# A minibinder against a bacterial rhodanese domain-containing protein

Target sequence: MSIFNISSYRFVSLSQSQFCDLHEKLRPFCKTLDLKGSVMLSREGINFMLAGEENAVRQFQVFLEKFPFFKSLVYKESLSDAVPFKRLFIKIKKQLTPFTQEVQMTAYPANYISPTQLKAWLDEEKEFVLLDVRNQYEIEQGGFKKSISLKIKHFKDFTVAIEQLPKKMKSQVIVSCCTGGIRCEKVVPWMQEKGFKEVYQLEGGILQYFKECGDVHYQGDCYVFDERMVVKSPRIQV

Starting binder, 80 residues: EDDEYYDDDGENNKTLTAGEQEELFEELAEYLKQKGVKIPRDVLRDEFKDALKDMGPMFVGKTISQQIQLALAHIIMVQQ

A model of the two together, with the target as the first chain:
Amino acid sequence: MSIFNISSYRFVSLSQSQFCDLHEKLRPFCKTLDLKGSVMLSREGINFMLAGEENAVRQFQVFLEKFPFFKSLVYKESLSDAVPFKRLFIKIKKQLTPFTQEVQMTAYPANYISPTQLKAWLDEEKEFVLLDVRNQYEIEQGGFKKSISLKIKHFKDFTVAIEQLPKKMKSQVIVSCCTGGIRCEKVVPWMQEKGFKEVYQLEGGILQYFKECGDVHYQGDCYVFDERMVVKSPRIQV
Amino acid sequence: EDDEYYDDDGENNKTLTAGEQEELFEELAEYLKQKGVKIPRDVLRDEFKDALKDMGPMFVGKTISQQIQLALAHIIMVQQ
Repeated sequence: MSIFNISSYRFVSLSQSQFCDLHEKLRPFCKTLDLKGSVMLSREGINFMLAGEENAVRQFQVFLEKFPFFKSLVYKESLSDAVPFKRLFIKIKKQLTPFTQEVQMTAYPANYISPTQLKAWLDEEKEFVLLDVRNQYEIEQGGFKKSISLKIKHFKDFTVAIEQLPKKMKSQVIVSCCTGGIRCEKVVPWMQEKGFKEVYQLEGGILQYFKECGDVHYQGDCYVFDERMVVKSPRIQV
Repeated sequence: EDDEYYDDDGENNKTLTAGEQEELFEELAEYLKQKGVKIPRDVLRDEFKDALKDMGPMFVGKTISQQIQLALAHIIMVQQ
């Protein structure tokens, strides 16, 4: 009788007709399945946290992946004894995360580094900058031992705070990281637009790193807001 | 099952009163404290203001518990 929780996001530029088609189908489909949770929908993609019975969750995954621009999504999944949300919220937004509105997402290719590759670079003491783009209160709970931060209070401050970095860093190899990766989806193309020559994002964020590599090179906890609503050192999951 | 909603970004001007917003913030802060979340009050207030800006009309006509869940969902989704 466990409740299945899934979350995921995808940044993709949607035409007006693609957006309208998706929007018109999404709400009645989720209602039919008795799914609860939150969906942020935008011309730049989707971000959701949904909960329900296993069959309903699996049908939602099938539905979503019928759209070509949502194929091969990676879901974060968990179980709970009760549904964390009492209802379904669908919000249309201009941006999926609080950042500048002028990021040319399609002009700059996504540059991912896998958790195992990042671990290898840290093991080898390769010369690169590991930039933690999370808010200061998150970083105070823990982070990669060799990371630097901009000590921002809020993610929307990132574009101003980046000026703290020495200009010479624009020619260095930079790997950005956040909890699950969504903030880096904006950071990487924006930094490339601003002249940073080689910027990567940690694929799946710190949480995916924990799953694949454990806590090697990491100190302390990582904030994980899920149905449990607590900050814990993530338990290593395979 | 009066709980299903959606809204256009920026299209609805109705939101909680200042008094209702302050009450909800205090409930949210106490909820997170009870869950062991160590977030500075001024930082939490900034996150809460962003949730109100993005989802303000969706808070109206809800129980405190529903409002807390909505605020937390916003924080989780924009920071993961």

The site on this rhodanese domain-containing protein spans strands, loops and helices. The binder's third helix lays Met77 against target Ser38, Met40, Asn47, Phe48 and Met49, while the chain end reaches target Gly180 to Arg183. Its second helix presents acidic side chains to target Lys93, Lys153 and His154. Hydrophobic binder residues cover target Phe225 and Met229, and its first strand lies near target Ile90.

All structures here are predicted, and every change in binding comes from a computational model judging those interfaces, without measurement.

## 1. E4D

The E4D mutant is predicted to be harmless, and the starting design remains the running best. Glu4, in the binder's first strand, has no steady partner. The shorter aspartate rests against target Lys91 and Lys93 and hydrogen-bonds to the backbone of Lys94. Binder Gln80 meanwhile loses backbone bonds to target Gly180 and Gly181, which may cancel the gain.

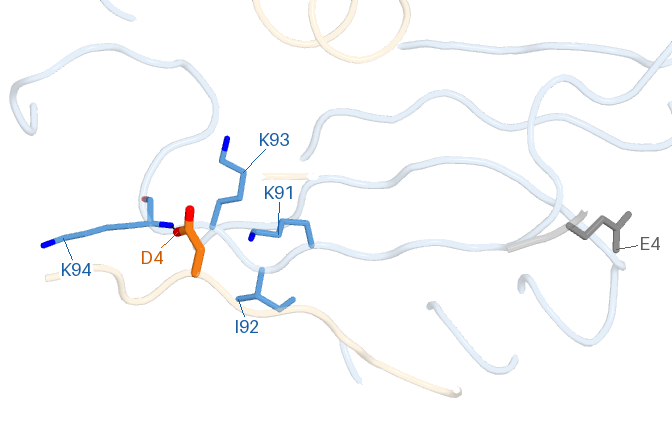
E4D near target Lys91, Lys93 and Lys94, with the old binder overlaid on the new pose, the old side chain gray, the new one orange and target residues blue. Only one of the repeated predictions is pictured each time, with dashes for its possible hydrogen bonds; a bond that most other predictions lack is treated as absent in the text.

## 2. K35S+Q80L

With K35S+Q80L, predicted affinity holds level, and the pair is not kept. Binder Lys35 only grazes target Met229 and Val230, and serine has no steady contact. At the binder's end, leucine gives up glutamine's hydrogen bond to target Asn47 and its contacts with Ile182, but keeps backbone bonds to Gly180 and Gly181. Such bonds need no particular side chain, which may explain the tolerance.

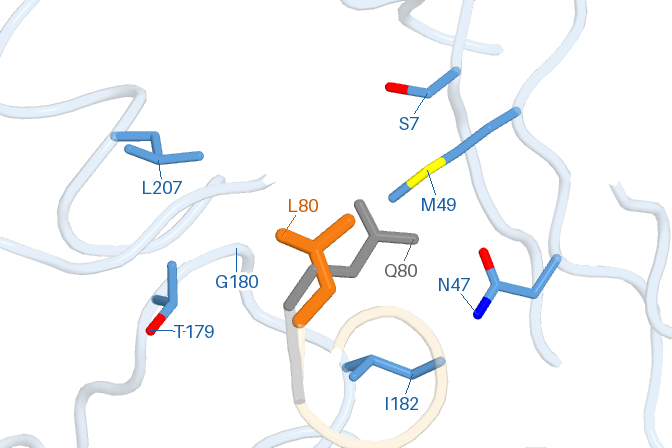
Q80L among target Asn47, Met49, Gly180 and Ile182.

## 3. S65Q

S65Q leaves the modelled interface about as good as before and is set aside. Neither side chain at this position in the binder's third helix steadily touches the target, so the extra length has nothing to engage.

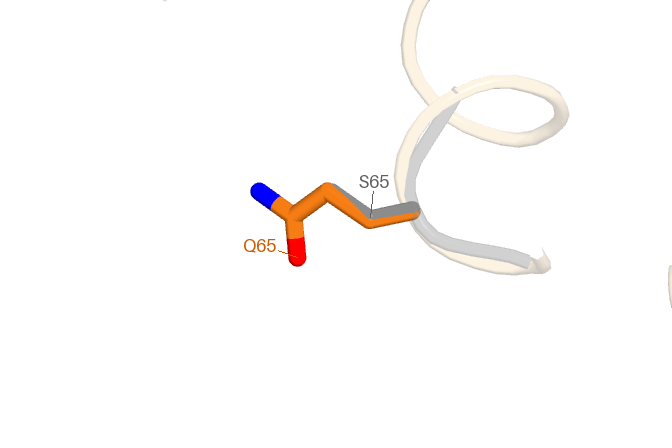
S65Q, with the old binder overlaid on the new pose and no target residue near enough to draw.

## 4. V37E+M77T

The V37E+M77T mutant comes out behind in the prediction and is dropped. In a binder loop, Val37 packs against target Phe225 and Val231; glutamate keeps Phe225 and hydrogen-bonds to Tyr223. Threonine at binder position 77 still reaches target Asn47 and Phe48 but loses Ser38, Met40 and Met49, and backbone bonds at the binder's end also disappear. Underfilling the methionine site is a plausible cause, although the two mutations cannot be separated.

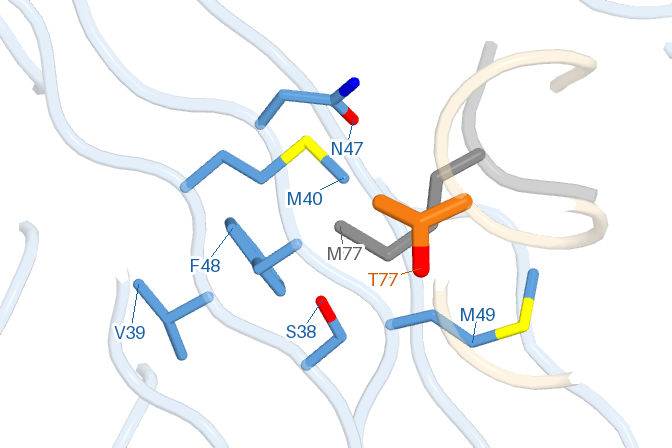
M77T facing target Ser38, Met40, Asn47, Phe48 and Met49.

## 5. K38I

K38I makes no appreciable difference to predicted affinity, so the starting design stands. This binder loop residue hydrogen-bonds to target Tyr223 through its backbone, which isoleucine does just as lysine does.

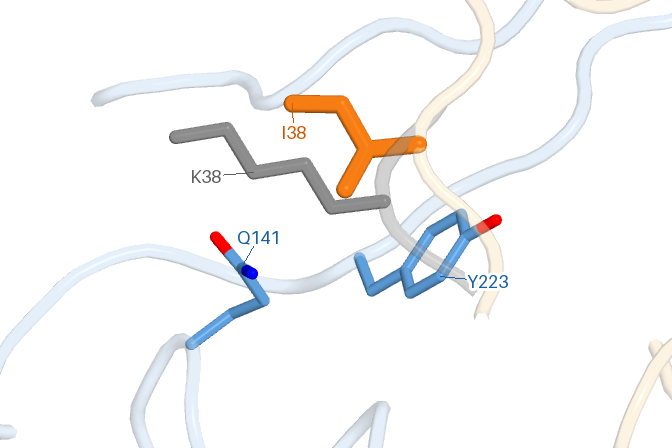
K38I beside target Gln141 and Tyr223.

## 6. L70Q

L70Q is predicted to be helpful, and this mutant becomes the running best. Leu70, in the binder's third helix, has no steady contact, whereas glutamine lightly brushes target Ser38 and Phe85. An amide may suit the neighbourhood of a serine hydroxyl better than leucine does. The contacts offer little explanation, however, particularly as binder Glu47 loses its hydrogen bond to target His154.

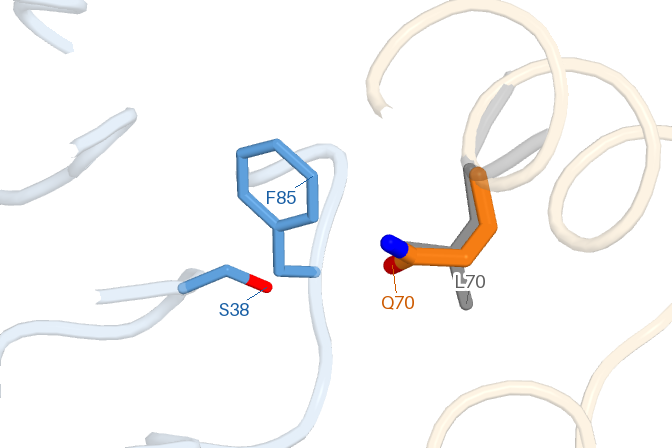
L70Q near target Ser38 and Phe85, with the old binder overlaid on the new pose.

## 7. M77I

Predicted affinity falls with M77I, and methionine stays. Isoleucine touches the same target residues, Ser38, Met40, Asn47, Phe48 and Met49, and keeps the backbone bond to Asn47. Elsewhere, binder Pro57 leaves target Phe89 and binder Ile76 leaves target Asp226. Like the threonine tried earlier, isoleucine branches close to the backbone, so the site probably prefers methionine's long, flexible shape.

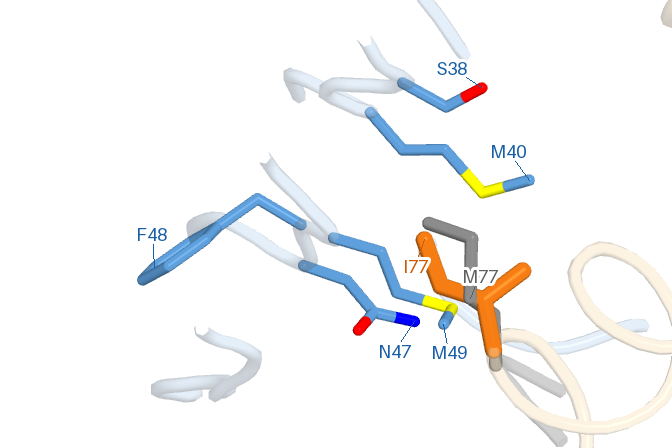
M77I against target Ser38, Met40, Asn47, Phe48 and Met49.

## 8. D54E

The modelled interface deteriorates with D54E, which is discarded. Asp54, in the binder's second helix, forms a salt bridge with target Lys93. Glutamate preserves it and adds a backbone bond to Lys91, so local contacts do not explain the loss. The longer side chain may shift the binder, since its Tyr31 and Lys35 both part from target Met229.

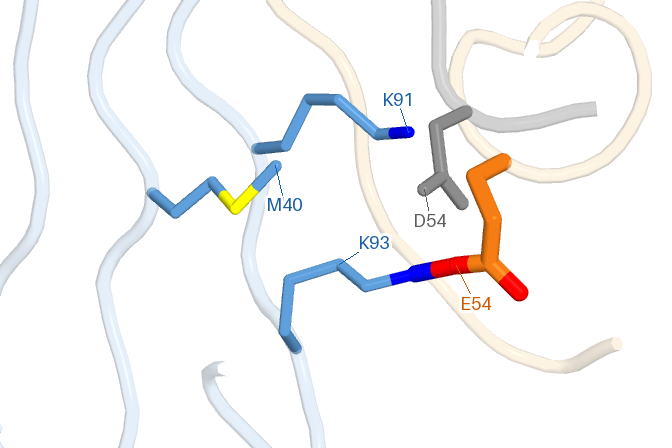
D54E near target Met40, Lys91 and Lys93.

## 9. Q79N

Q79N is predicted to be harmful and is not carried forward. Gln79, at the end of the binder's third helix, hydrogen-bonds to target Tyr137, packs against Arg183 and bonds to that arginine through its backbone. Of these, asparagine retains only the backbone bond. It carries the same amide on a stalk one carbon shorter, apparently too short to reach the tyrosine.

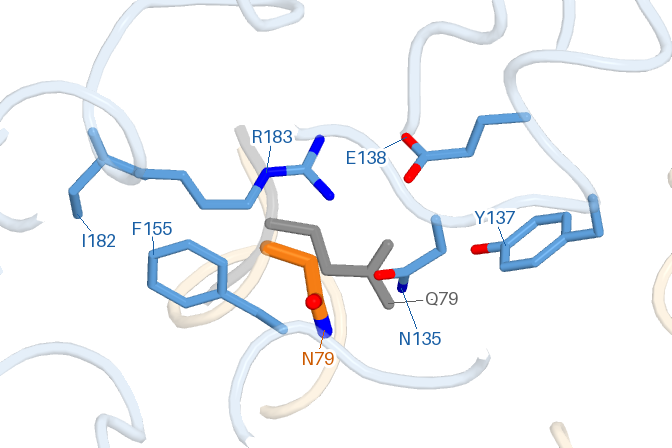
Q79N among target Asn135, Tyr137, Glu138 and Arg183.

## 10. Q79Y+Q80F

For Q79Y+Q80F, predicted affinity drops, leaving the running best unchanged. Tyrosine at binder position 79 abandons target Tyr137 and Arg183 for Pro98. Binder Gln80, which in the running best packs against target Tyr9 and Ile182 and hydrogen-bonds to Lys76 and the Ile182 backbone, becomes a phenylalanine lying against target Glu138 and Phe225. The rings seem to trade a polar network for less suitable packing, though neither can be blamed alone.

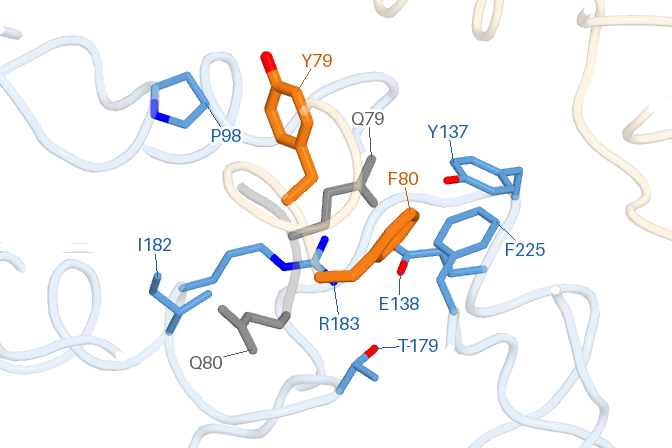
Q79Y+Q80F with target Pro98, Tyr137, Glu138, Ile182, Arg183 and Phe225.

## 11. D3E

The D3E mutant comes out ahead in the prediction and takes over as the running best, retaining L70Q. In the binder's opening loop, Asp3 packs against target Lys91, while glutamate merely skims Ile92. A longer acidic side chain might sit more comfortably along this lysine-rich target strand, but the contacts do not account for the gain.

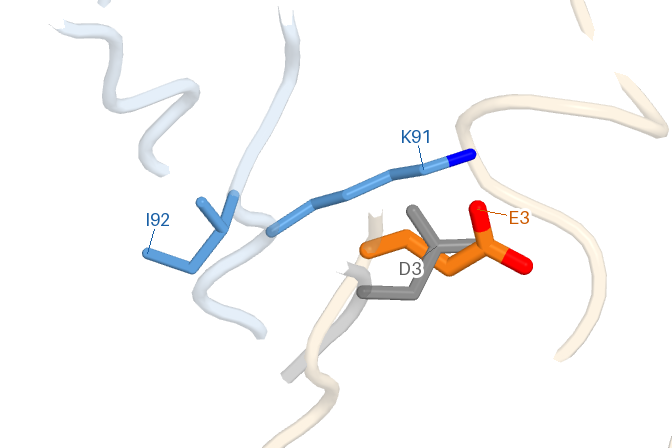
D3E beside target Lys91 and Ile92.

## 12. I76H

With I76H the modelled interface improves, and the mutation joins the running best. Ile76, in the binder's third helix, packs against target Met49, Phe225 and Asp226; histidine keeps the latter two. A polar aromatic ring could suit a spot bordered by both a phenyl ring and a carboxylate. That is tentative, because no new hydrogen bond appears and some packing is lost.

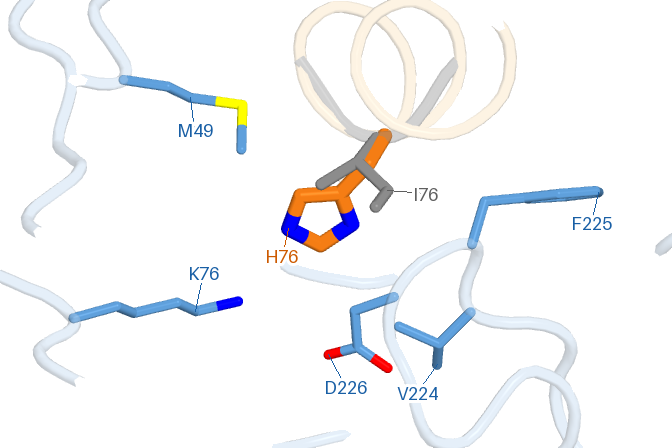
I76H near target Met49, Phe225 and Asp226.

## 13. D7S

D7S proves harmless in the prediction but is not adopted. Asp7, in the loop after the binder's first strand, makes only glancing contact with target Arg27, Arg87, Leu88 and Ile90. With serine, the backbone hydrogen-bonds to Arg27, perhaps offsetting the loss of negative charge beside these arginines.

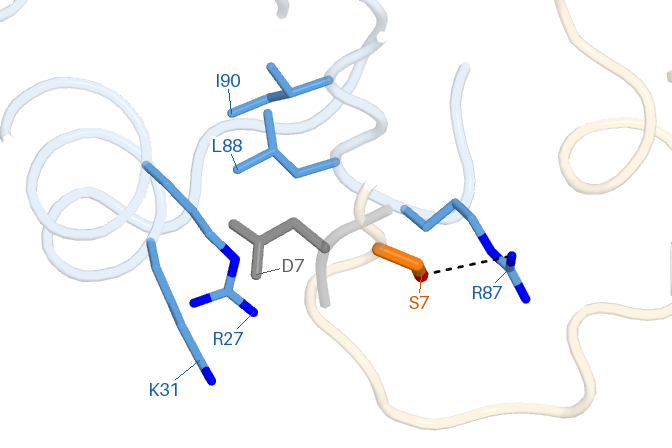
D7S among target Arg27, Arg87, Leu88 and Ile90.

## 14. K62Q+V78K

Predicted affinity rises with K62Q+V78K, and both mutations enter the running best. Lys62, in a binder loop, just grazes target Pro84, whereas glutamine packs against Lys86 and hydrogen-bonds to its backbone. Removing a positive charge near target Lys86 and Arg87 may also help. In the binder's third helix, lysine at 78 replaces valine's faint contacts with packing against target Pro98, presumably through its long hydrocarbon stem. Either mutation, or both, could be responsible.

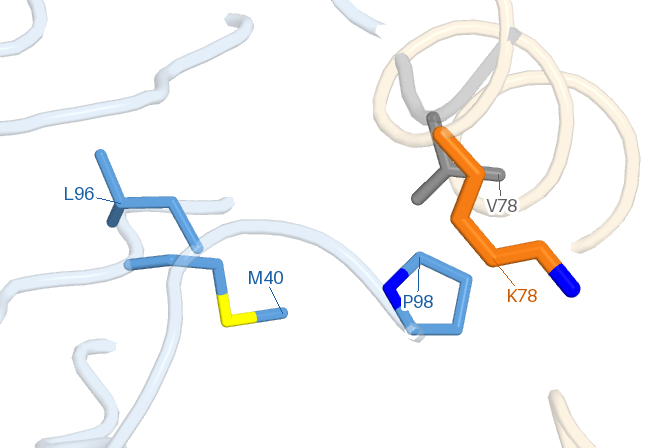
V78K near target Met40, Leu96 and Pro98.

## 15. E4M+L72I

The E4M+L72I mutant finishes level in the prediction and is not retained. Binder Glu4 now packs against target Phe89 and Lys91 and forms a salt bridge with the lysine; methionine preserves only the packing. In the binder's third helix, isoleucine at 72 keeps leucine's contact with target Met229 and adds Phe225. The changes may balance, or each may matter little.

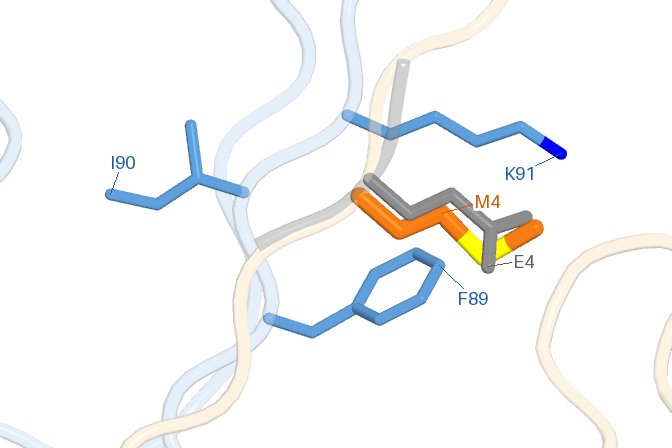
E4M against target Phe89, Ile90 and Lys91.

## 16. K38R

K38R is predicted to be harmless, and the running best keeps its lysine. Arginine adds a hydrogen bond to target Gln141 and preserves the backbone bond to Tyr223. Together with K38I, this suggests that the backbone matters more than the side chain at this binder position.

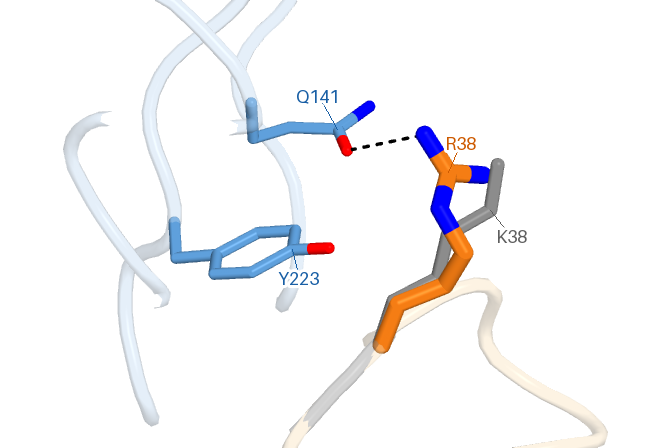
K38R beside target Gln141 and Tyr223.

## The final design

The overall best carries D3E+K62Q+L70Q+I76H+V78K. It comes out far ahead of the starting design in the prediction, and its interface is modelled with confidence.

Final sequence: EDEEYYDDDGENNKTLTAGEQEELFEELAEYLKQKGVKIPRDVLRDEFKDALKDMGPMFVGQTISQQIQQALAHIHMKQQ

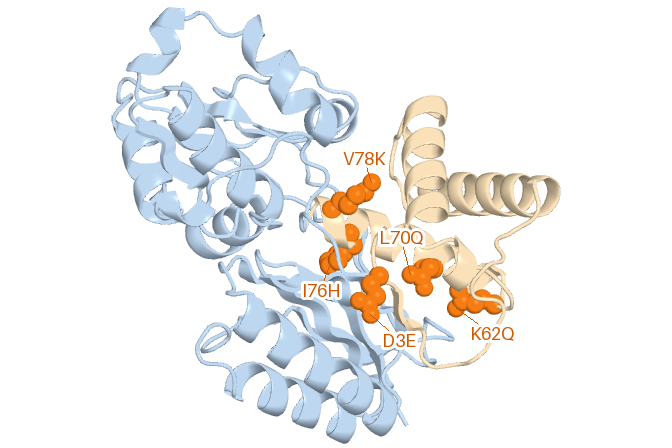
The whole final complex, with the target pale blue, the binder pale orange and side chains that differ from the start as orange spheres.

## What this target wants from a binder

The predictions favor a third helix anchored by methionine at 77, spread over target Ser38, Met40 and Asn47 to Met49, and glutamine at 79, long enough to hydrogen-bond to target Tyr137. Around these anchors they prefer polar side chains. In the final model, binder Gln70 hydrogen-bonds to target Ser38, and binder His76 bonds to target Ser7 while packing against Met49 and Phe225. Binder Gln62 and Lys78, favored as a pair, meet target Lys86 and Pro98 respectively.

Along the target's basic stretch from Arg87 to Lys93, the favored design pairs backbone with backbone and supplies acidic side chains. Length matters by position: glutamate is preferred at binder position 3, where it finally forms a salt bridge with target Arg27, and aspartate at 54, facing target Lys91 and Lys93. Binder Tyr31, Val37 and Leu72 provide hydrophobic cover for target Met229, while positions 38 and 65 accept the alternatives tried.

The predictions disfavor branched replacements for Met77, a shorter amide at 79, a longer acid at 54, and aromatic rings placed together at 79 and 80.